How can a small protein grip a surface where the backbone of a strand, which needs hydrogen bond partners, runs among greasy and charged side chains? That is the problem posed by this site on bacterial small ribosomal subunit protein uS5.

Target sequence: MEINREDFEESIVNIGRVTKVVKGGRRFRFTALIVVGNKNGTVGYGMGKAKEVPDAIRKGVDNAFKNLTTISIKGTTIAHDIEHKYNASRILLKPASEGTGVIAGGAARHVLELAGIKDVLTKSIGSNNPGTLVRATVEALTRIKG

Starting minibinder, 91 residues: GEEEIREAFKEMAEEAMKEAKEKYPGDEEKAIDYYLSKFREPESEEGRRLMEKIREDKKVAKIFNLVLIEVGFKYLPNATINMPGLPNPWR

Predicted starting complex, target first:
């Protein structure tokens, strides 16, 4: 897969702060959950961790570009229903008619929009952890047959 | 310059945070969401114009986002800052 990053949009799902125990005490590190996509069937995600927010974002972007996948889109939507689970996150995706829009919670919404899906209905069941939800959504999309 | 812009954004963010904590005392999850909503969907026309201008300049948008994150963690240290709807200068 030949990648031109200029064809991709990058989106920050969230920023968090975690404590790292090191010699001499505790330090805070930032986490950044990133989704990238070309709005034409290619999408990826990655997590970055660093002492400063901009560095966490850069690492997340780089990791997302190492984790790209191509999915099948039917017109403005997906070809069929699918339900997929990763860890405690379960996502249900359903095709939707033109004009419906992307009906999804924030984490899944980023994936779907950057993948290039314009109309879809979703429901998340169980954990709303953004990282597992992003992965569950990407994996669900890869399982859809065009 | 940049320092004056950063200080202005910090004052705006801290004012919004004060409102958020007053409205949702003891509930960091609701407080952080309310705080961020003031910048996603400003109620005044002046606020909406300001956010449009921030989105047009990547350098300004980065300063703004970093200030929002800094103030967010300063007052709500256990919160997660969900970025959808805010300027996205990292494309």

All structures and outcomes here are computed predictions, untested by experiment. Initially, the binder's fourth helix lays Leu66, Ile69 and Phe73 against the target, while Ile81 and Met83 in the following loop pair backbones with target strand residues Ile15 and Val13. Every replacement is made in the incumbent, the best binder so far.

Trial 1. Does threonine in place of the loop's proline, proline 84 to threonine, improve recognition of the target?

Prediction: Yes, recognition improves. Pro84 rests against target His110, whereas Thr84 hydrogen bonds to it and touches target Gly106. Binder Asn88 gains target Ser11, although Leu66 leaves target Val53 and Pro54. Offering the histidine a polar partner plausibly explains the gain, and Thr84 is kept.

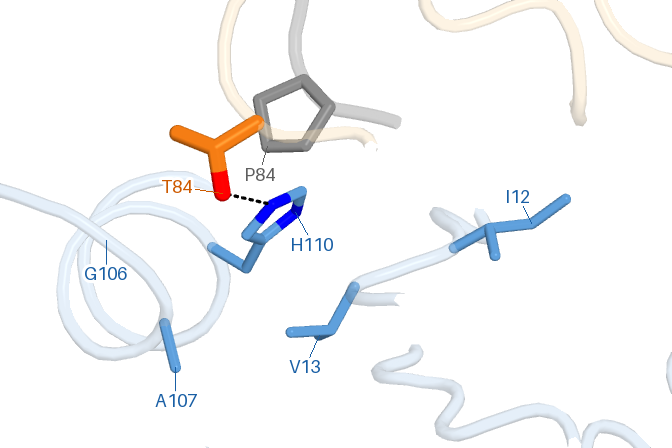
Proline 84 to threonine beside target Gly106 and His110, with the old side chain gray, the new orange and the target's residues blue. Dashes in these pictures mark polar contacts in a single prediction; the text goes by what most predictions agree on, which may be fewer bonds.

Trial 2. Is binding worse or better with phenylalanine 73 to isoleucine?

Prediction: Far worse. The ring of Phe73 spans target Ile15, Gly16, Arg17 and Phe30; with isoleucine, the binder cannot be placed reliably. Glycine has no side chain and probably leaves a space that a flat ring fills better than a short, branched group.

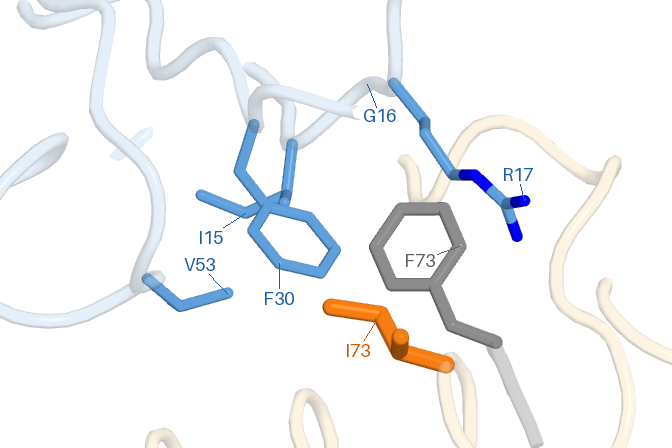
Phenylalanine 73 to isoleucine, with target Ile15, Gly16, Arg17 and Phe30.

Trial 3. Are glutamate 56 to lysine, asparagine 82 to aspartate and proline 89 to alanine together positive, negative or null for affinity?

Prediction: Positive, most likely, and all three are kept. Position 56, in the third helix, and loop position 89 make no lasting target contact before or after, while residue 82 still only grazes target Val13 and Asn14. The contacts do not explain the gain.

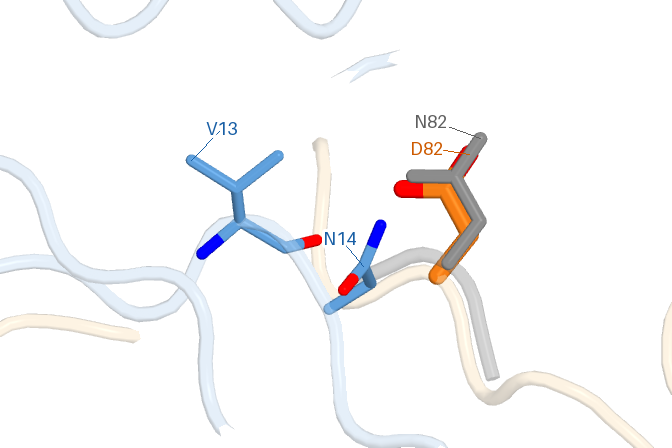
Asparagine 82 to aspartate, with target Val13 and Asn14.

Trial 4. Should a variant with phenylalanine 73 to leucine, proline 77 to threonine and asparagine 78 to valine bind worse than the incumbent?

Prediction: Yes, far worse. Leu73 keeps target Phe30 but gives up Ile15 and Gly16, and loop residues 77 and 78 merely brush target Arg17. New backbone hydrogen bonds to Arg17 apparently cannot offset this and the loop's lost contacts with target Ile12 and Asn14.

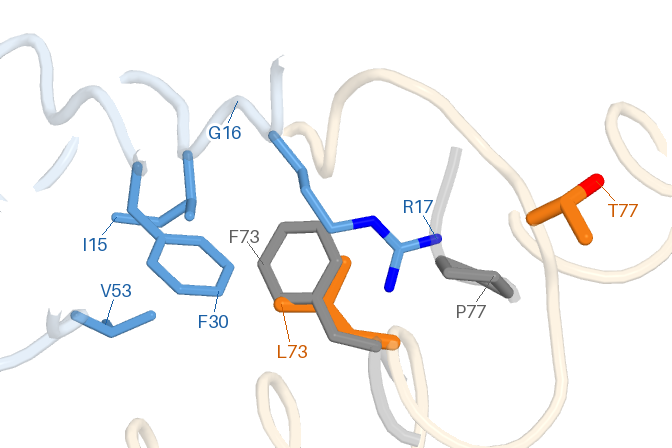
Phenylalanine 73 to leucine and proline 77 to threonine, with target Arg17 and Phe30.

Trial 5. If built, would a variant with phenylalanine 73 to alanine, aspartate 82 to valine and arginine 91 to lysine beat the incumbent?

Prediction: Probably not; it would fall far short. Ala73 also loses target Ile15 and Gly16. Residue 82 stays peripheral, and terminal Lys91 retains a hydrogen bond to the target's Phe8 backbone while adding one to Glu6. The missing ring is the likeliest cause, though it is not isolated here.

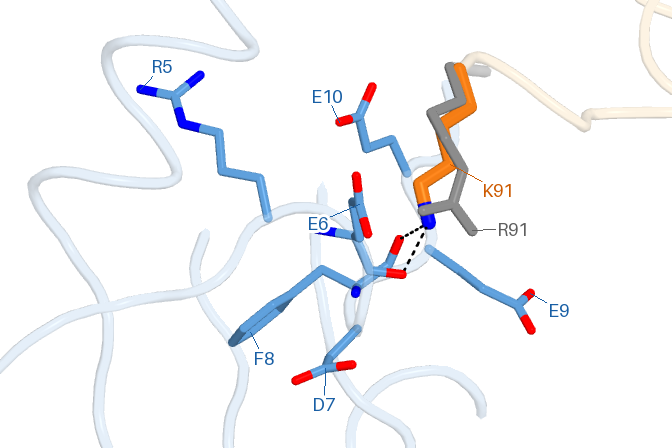
Arginine 91 to lysine, with target Glu6 and Phe8.

Trial 6. Does tryptophan 90 to proline improve recognition of the target?

Prediction: Yes, greatly, and Pro90 is kept. Trp90 lies against target Ile12 and Ile57; proline instead follows the target strand along Glu10, Ser11 and Ile12. Its compact, rigid ring may settle the end of the loop against that strand.

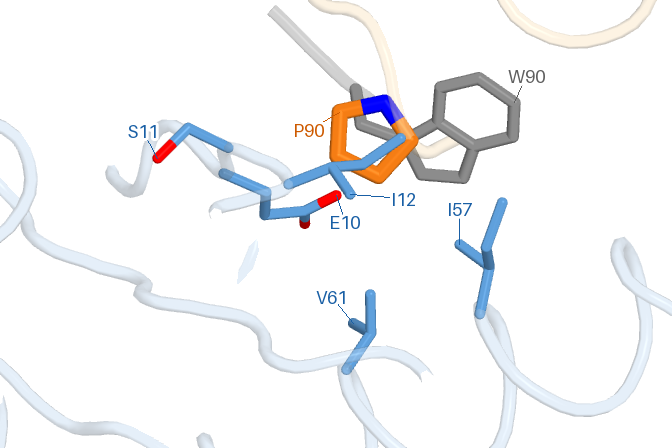
Tryptophan 90 to proline, with target Glu10, Ser11, Ile12 and Ile57.

Trial 7. Is binding worse or better with phenylalanine 73 to methionine, isoleucine 81 to valine and methionine 83 to isoleucine?

Prediction: Far worse, with no dependable placement of the binder. The ring and both residues that pair with the target strand change at once, so the blame cannot be apportioned.

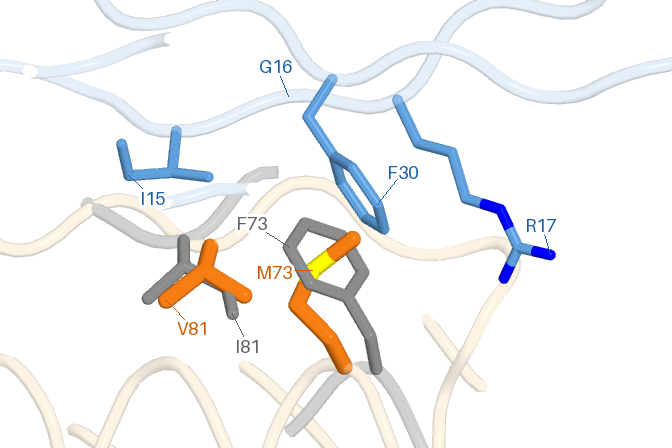
Phenylalanine 73 to methionine and isoleucine 81 to valine, with target Ile15 and Phe30.

Trial 8. Are leucine 76 to phenylalanine, methionine 83 to leucine and asparagine 88 to phenylalanine positive, negative or null for affinity?

Prediction: Strongly negative, most likely. Loop residue 76 still has no stable contact, and Leu83 preserves methionine's contacts. Phe88 touches target Ile12 but loses asparagine's hydrogen bond to that residue's backbone and its contact with Ser11, which may account for the drop. Binder Leu66, which touches target Pro54 again in the incumbent, also lets go.

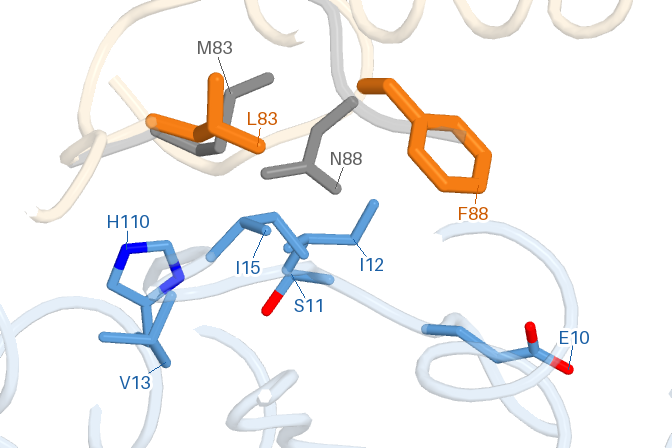
Asparagine 88 to phenylalanine and methionine 83 to leucine, with target Ser11, Ile12 and Val13.

Trial 9. Should a variant with phenylalanine 73 to leucine, isoleucine 81 to valine and threonine 84 to tyrosine bind worse than the incumbent?

Prediction: Yes, much worse. The binder sits differently. Leu73 reaches the ring's four partners, but Val81 loses the backbone pairing with target Ile15, and Tyr84 loses target Gly106 and His110. Keeping the contacts at 73 seems insufficient when the loop disengages.

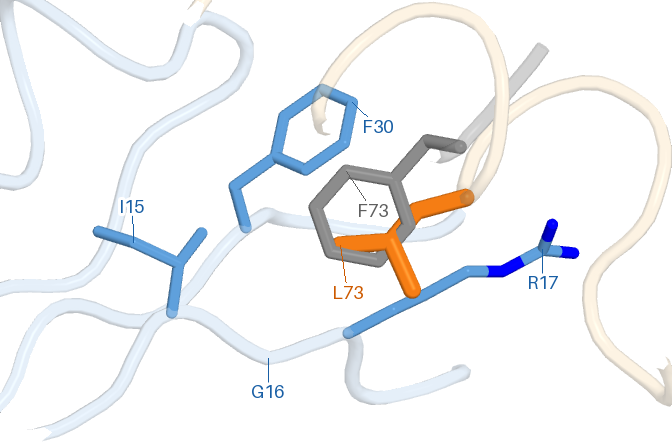
Phenylalanine 73 to leucine, with target Ile15, Gly16, Arg17 and Phe30.

Trial 10. If built, would a variant with leucine 66 to tyrosine, asparagine 78 to glutamine and asparagine 88 to glycine beat the incumbent?

Prediction: Probably not; it would trail badly. Tyr66 trades target Pro54 for Ile57, and Gln78 only skims the target. Gly88 loses all of asparagine's contacts, while Pro90 leaves the strand for target His110 and Glu113. This suggests that Asn88 holds the binder's tail in place.

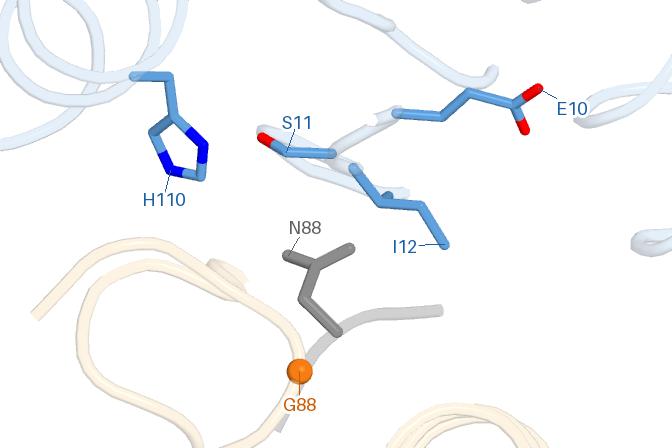
Asparagine 88 to glycine, with target Ser11, Ile12 and His110.

Trial 11. Does methionine 83 to aspartate improve recognition of the target?

Prediction: No, recognition worsens sharply. Met83 leans on target Ile12 and pairs backbones with Val13; aspartate yields no trustworthy bound arrangement. A carboxylate is costly to strip of water and probably suits this greasy spot poorly.

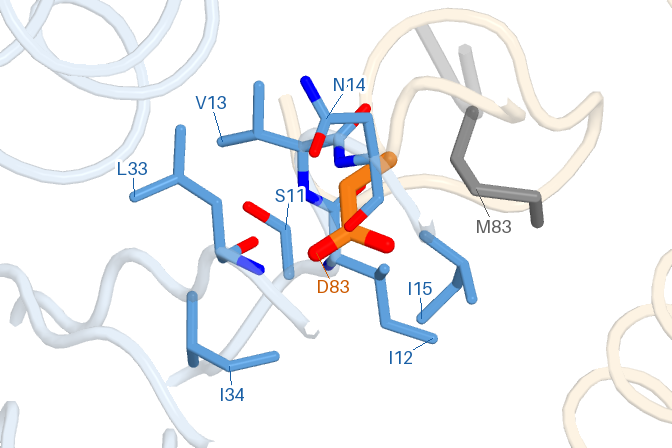
Methionine 83 to aspartate, laid onto the earlier design's pose, with target Ile12 and Val13.

Trial 12. Is binding worse or better with phenylalanine 73 to leucine, asparagine 78 to glycine and proline 90 to leucine?

Prediction: Much worse. Leu73 retains only target Phe30, residue 78 remains unengaged, and Leu90 exchanges target Ser11 for Ile57. Binder Leu66 also loses target Pro54. Reduced coverage at 73 and a more flexible tail could both contribute.

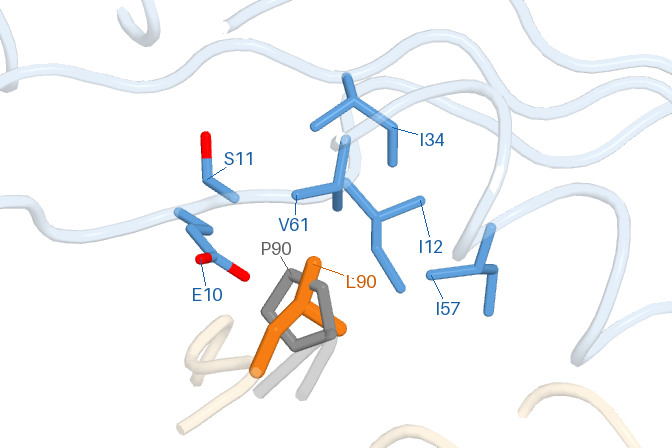
Proline 90 to leucine, with target Glu10, Ser11, Ile12 and Ile57.

Trial 13. Is phenylalanine 73 to arginine positive, negative or null for affinity?

Prediction: Strongly negative, most likely. Arg73 touches target Phe30 and Val53 but abandons Ile15 and Gly16, and its charge probably repels nearby target Arg17. Binder Leu66, Ile69 and Asn88 each lose a contact. Gains elsewhere, including a salt bridge from binder Lys58 to target Glu9, do not compensate.

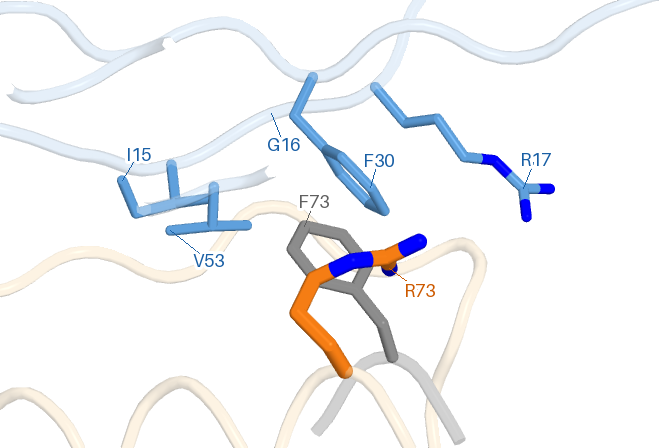
Phenylalanine 73 to arginine, with target Arg17, Phe30 and Val53.

Trial 14. Should a variant with phenylalanine 73 to methionine, isoleucine 81 to tyrosine and arginine 91 to lysine bind worse than the incumbent?

Prediction: Yes, far worse. Met73 keeps three of the ring's partners but misses target Arg17, and Tyr81 preserves the backbone pairing. Lys91 loses the salt bridge to target Glu10 and the hydrogen bond to Arg5 that arginine now makes, and binder Asn88 detaches from the strand. The displaced tail may matter alongside the lost ring.

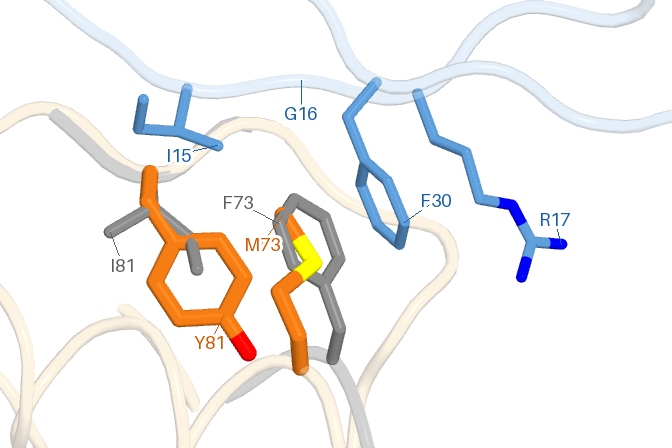
Phenylalanine 73 to methionine and isoleucine 81 to tyrosine, with target Ile15, Arg17 and Phe30.

Trial 15. If built, would a variant with phenylalanine 73 to glutamate, asparagine 78 to serine and arginine 91 to methionine beat the incumbent?

Prediction: Probably not; it would fall far short, and no convincing complex emerges. Glutamate brings charge to a largely nonpolar patch, and methionine cannot form a salt bridge with target Glu10. Either could hurt, whereas Asn78 has no stable contact to lose.

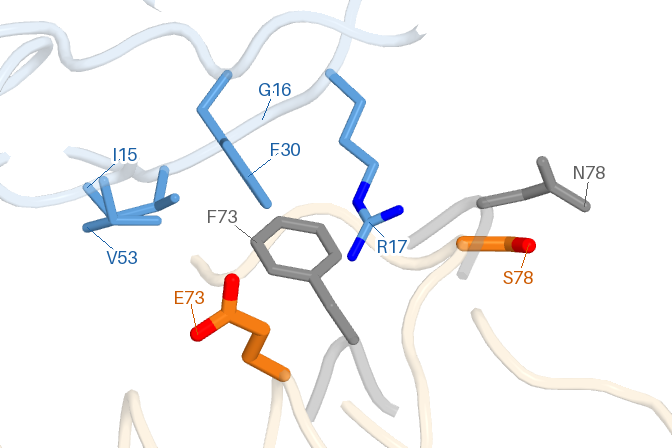
Phenylalanine 73 to glutamate and asparagine 78 to serine, with target Ile15, Arg17 and Phe30.

Trial 16. Do leucine 66 to valine, methionine 83 to isoleucine and asparagine 88 to aspartate improve recognition of the target?

Prediction: No, recognition worsens greatly, and the binder's position becomes uncertain. Valine may be too short to reach target Pro54, isoleucine may fit poorly against target Ile12, and aspartate's side chain cannot donate a hydrogen bond to that residue's backbone. The trial does not separate these possibilities.

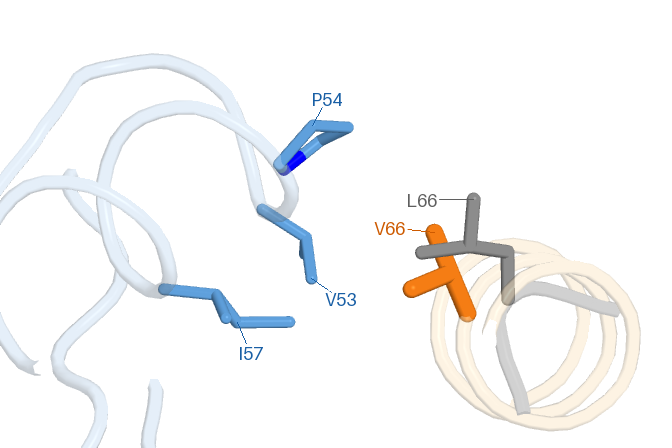
Leucine 66 to valine, with target Val53, Pro54 and Ile57.

The best design is the incumbent from trial 6, predicted to bind far better than the start. It carries glutamate 56 to lysine, asparagine 82 to aspartate, proline 84 to threonine, proline 89 to alanine and tryptophan 90 to proline.

Final sequence: GEEEIREAFKEMAEEAMKEAKEKYPGDEEKAIDYYLSKFREPESEEGRRLMEKIRKDKKVAKIFNLVLIEVGFKYLPNATIDMTGLPNAPR

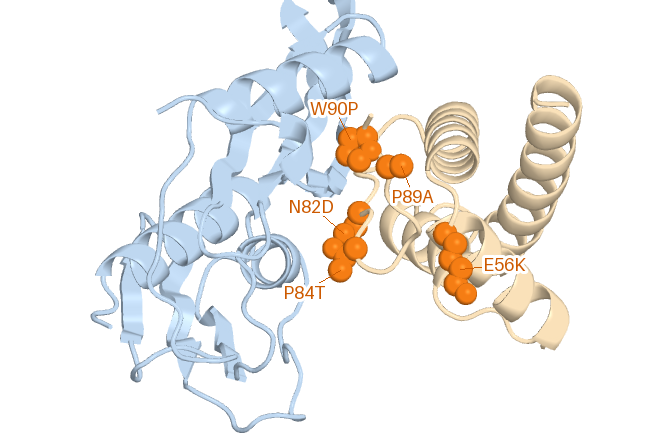
The final complex, with the target pale blue, the binder pale orange and side chains that differ from the start as orange spheres.

The predictions favor a binder that joins a nonpolar helix face to a loop following the target's strand. On the helix, they favor Phe73 across target Ile15, Gly16, Arg17 and Phe30, supported by Leu66 and Ile69; other aromatic residues at 73 remain untested. In the loop, they favor backbone pairing through Ile81 and Met83, with methionine's greasy side chain on target Ile12, and a small polar Thr84 beside target His110. At the tail, they favor compact Pro90 and, on evidence from combined replacements only, Asn88 bonded to the target's Ile12 backbone and Arg91 paired with target Glu10. They argue against aliphatic or charged residues at 73, aspartate at 83, and replacements that pull the loop off the strand, even when new contacts appear elsewhere.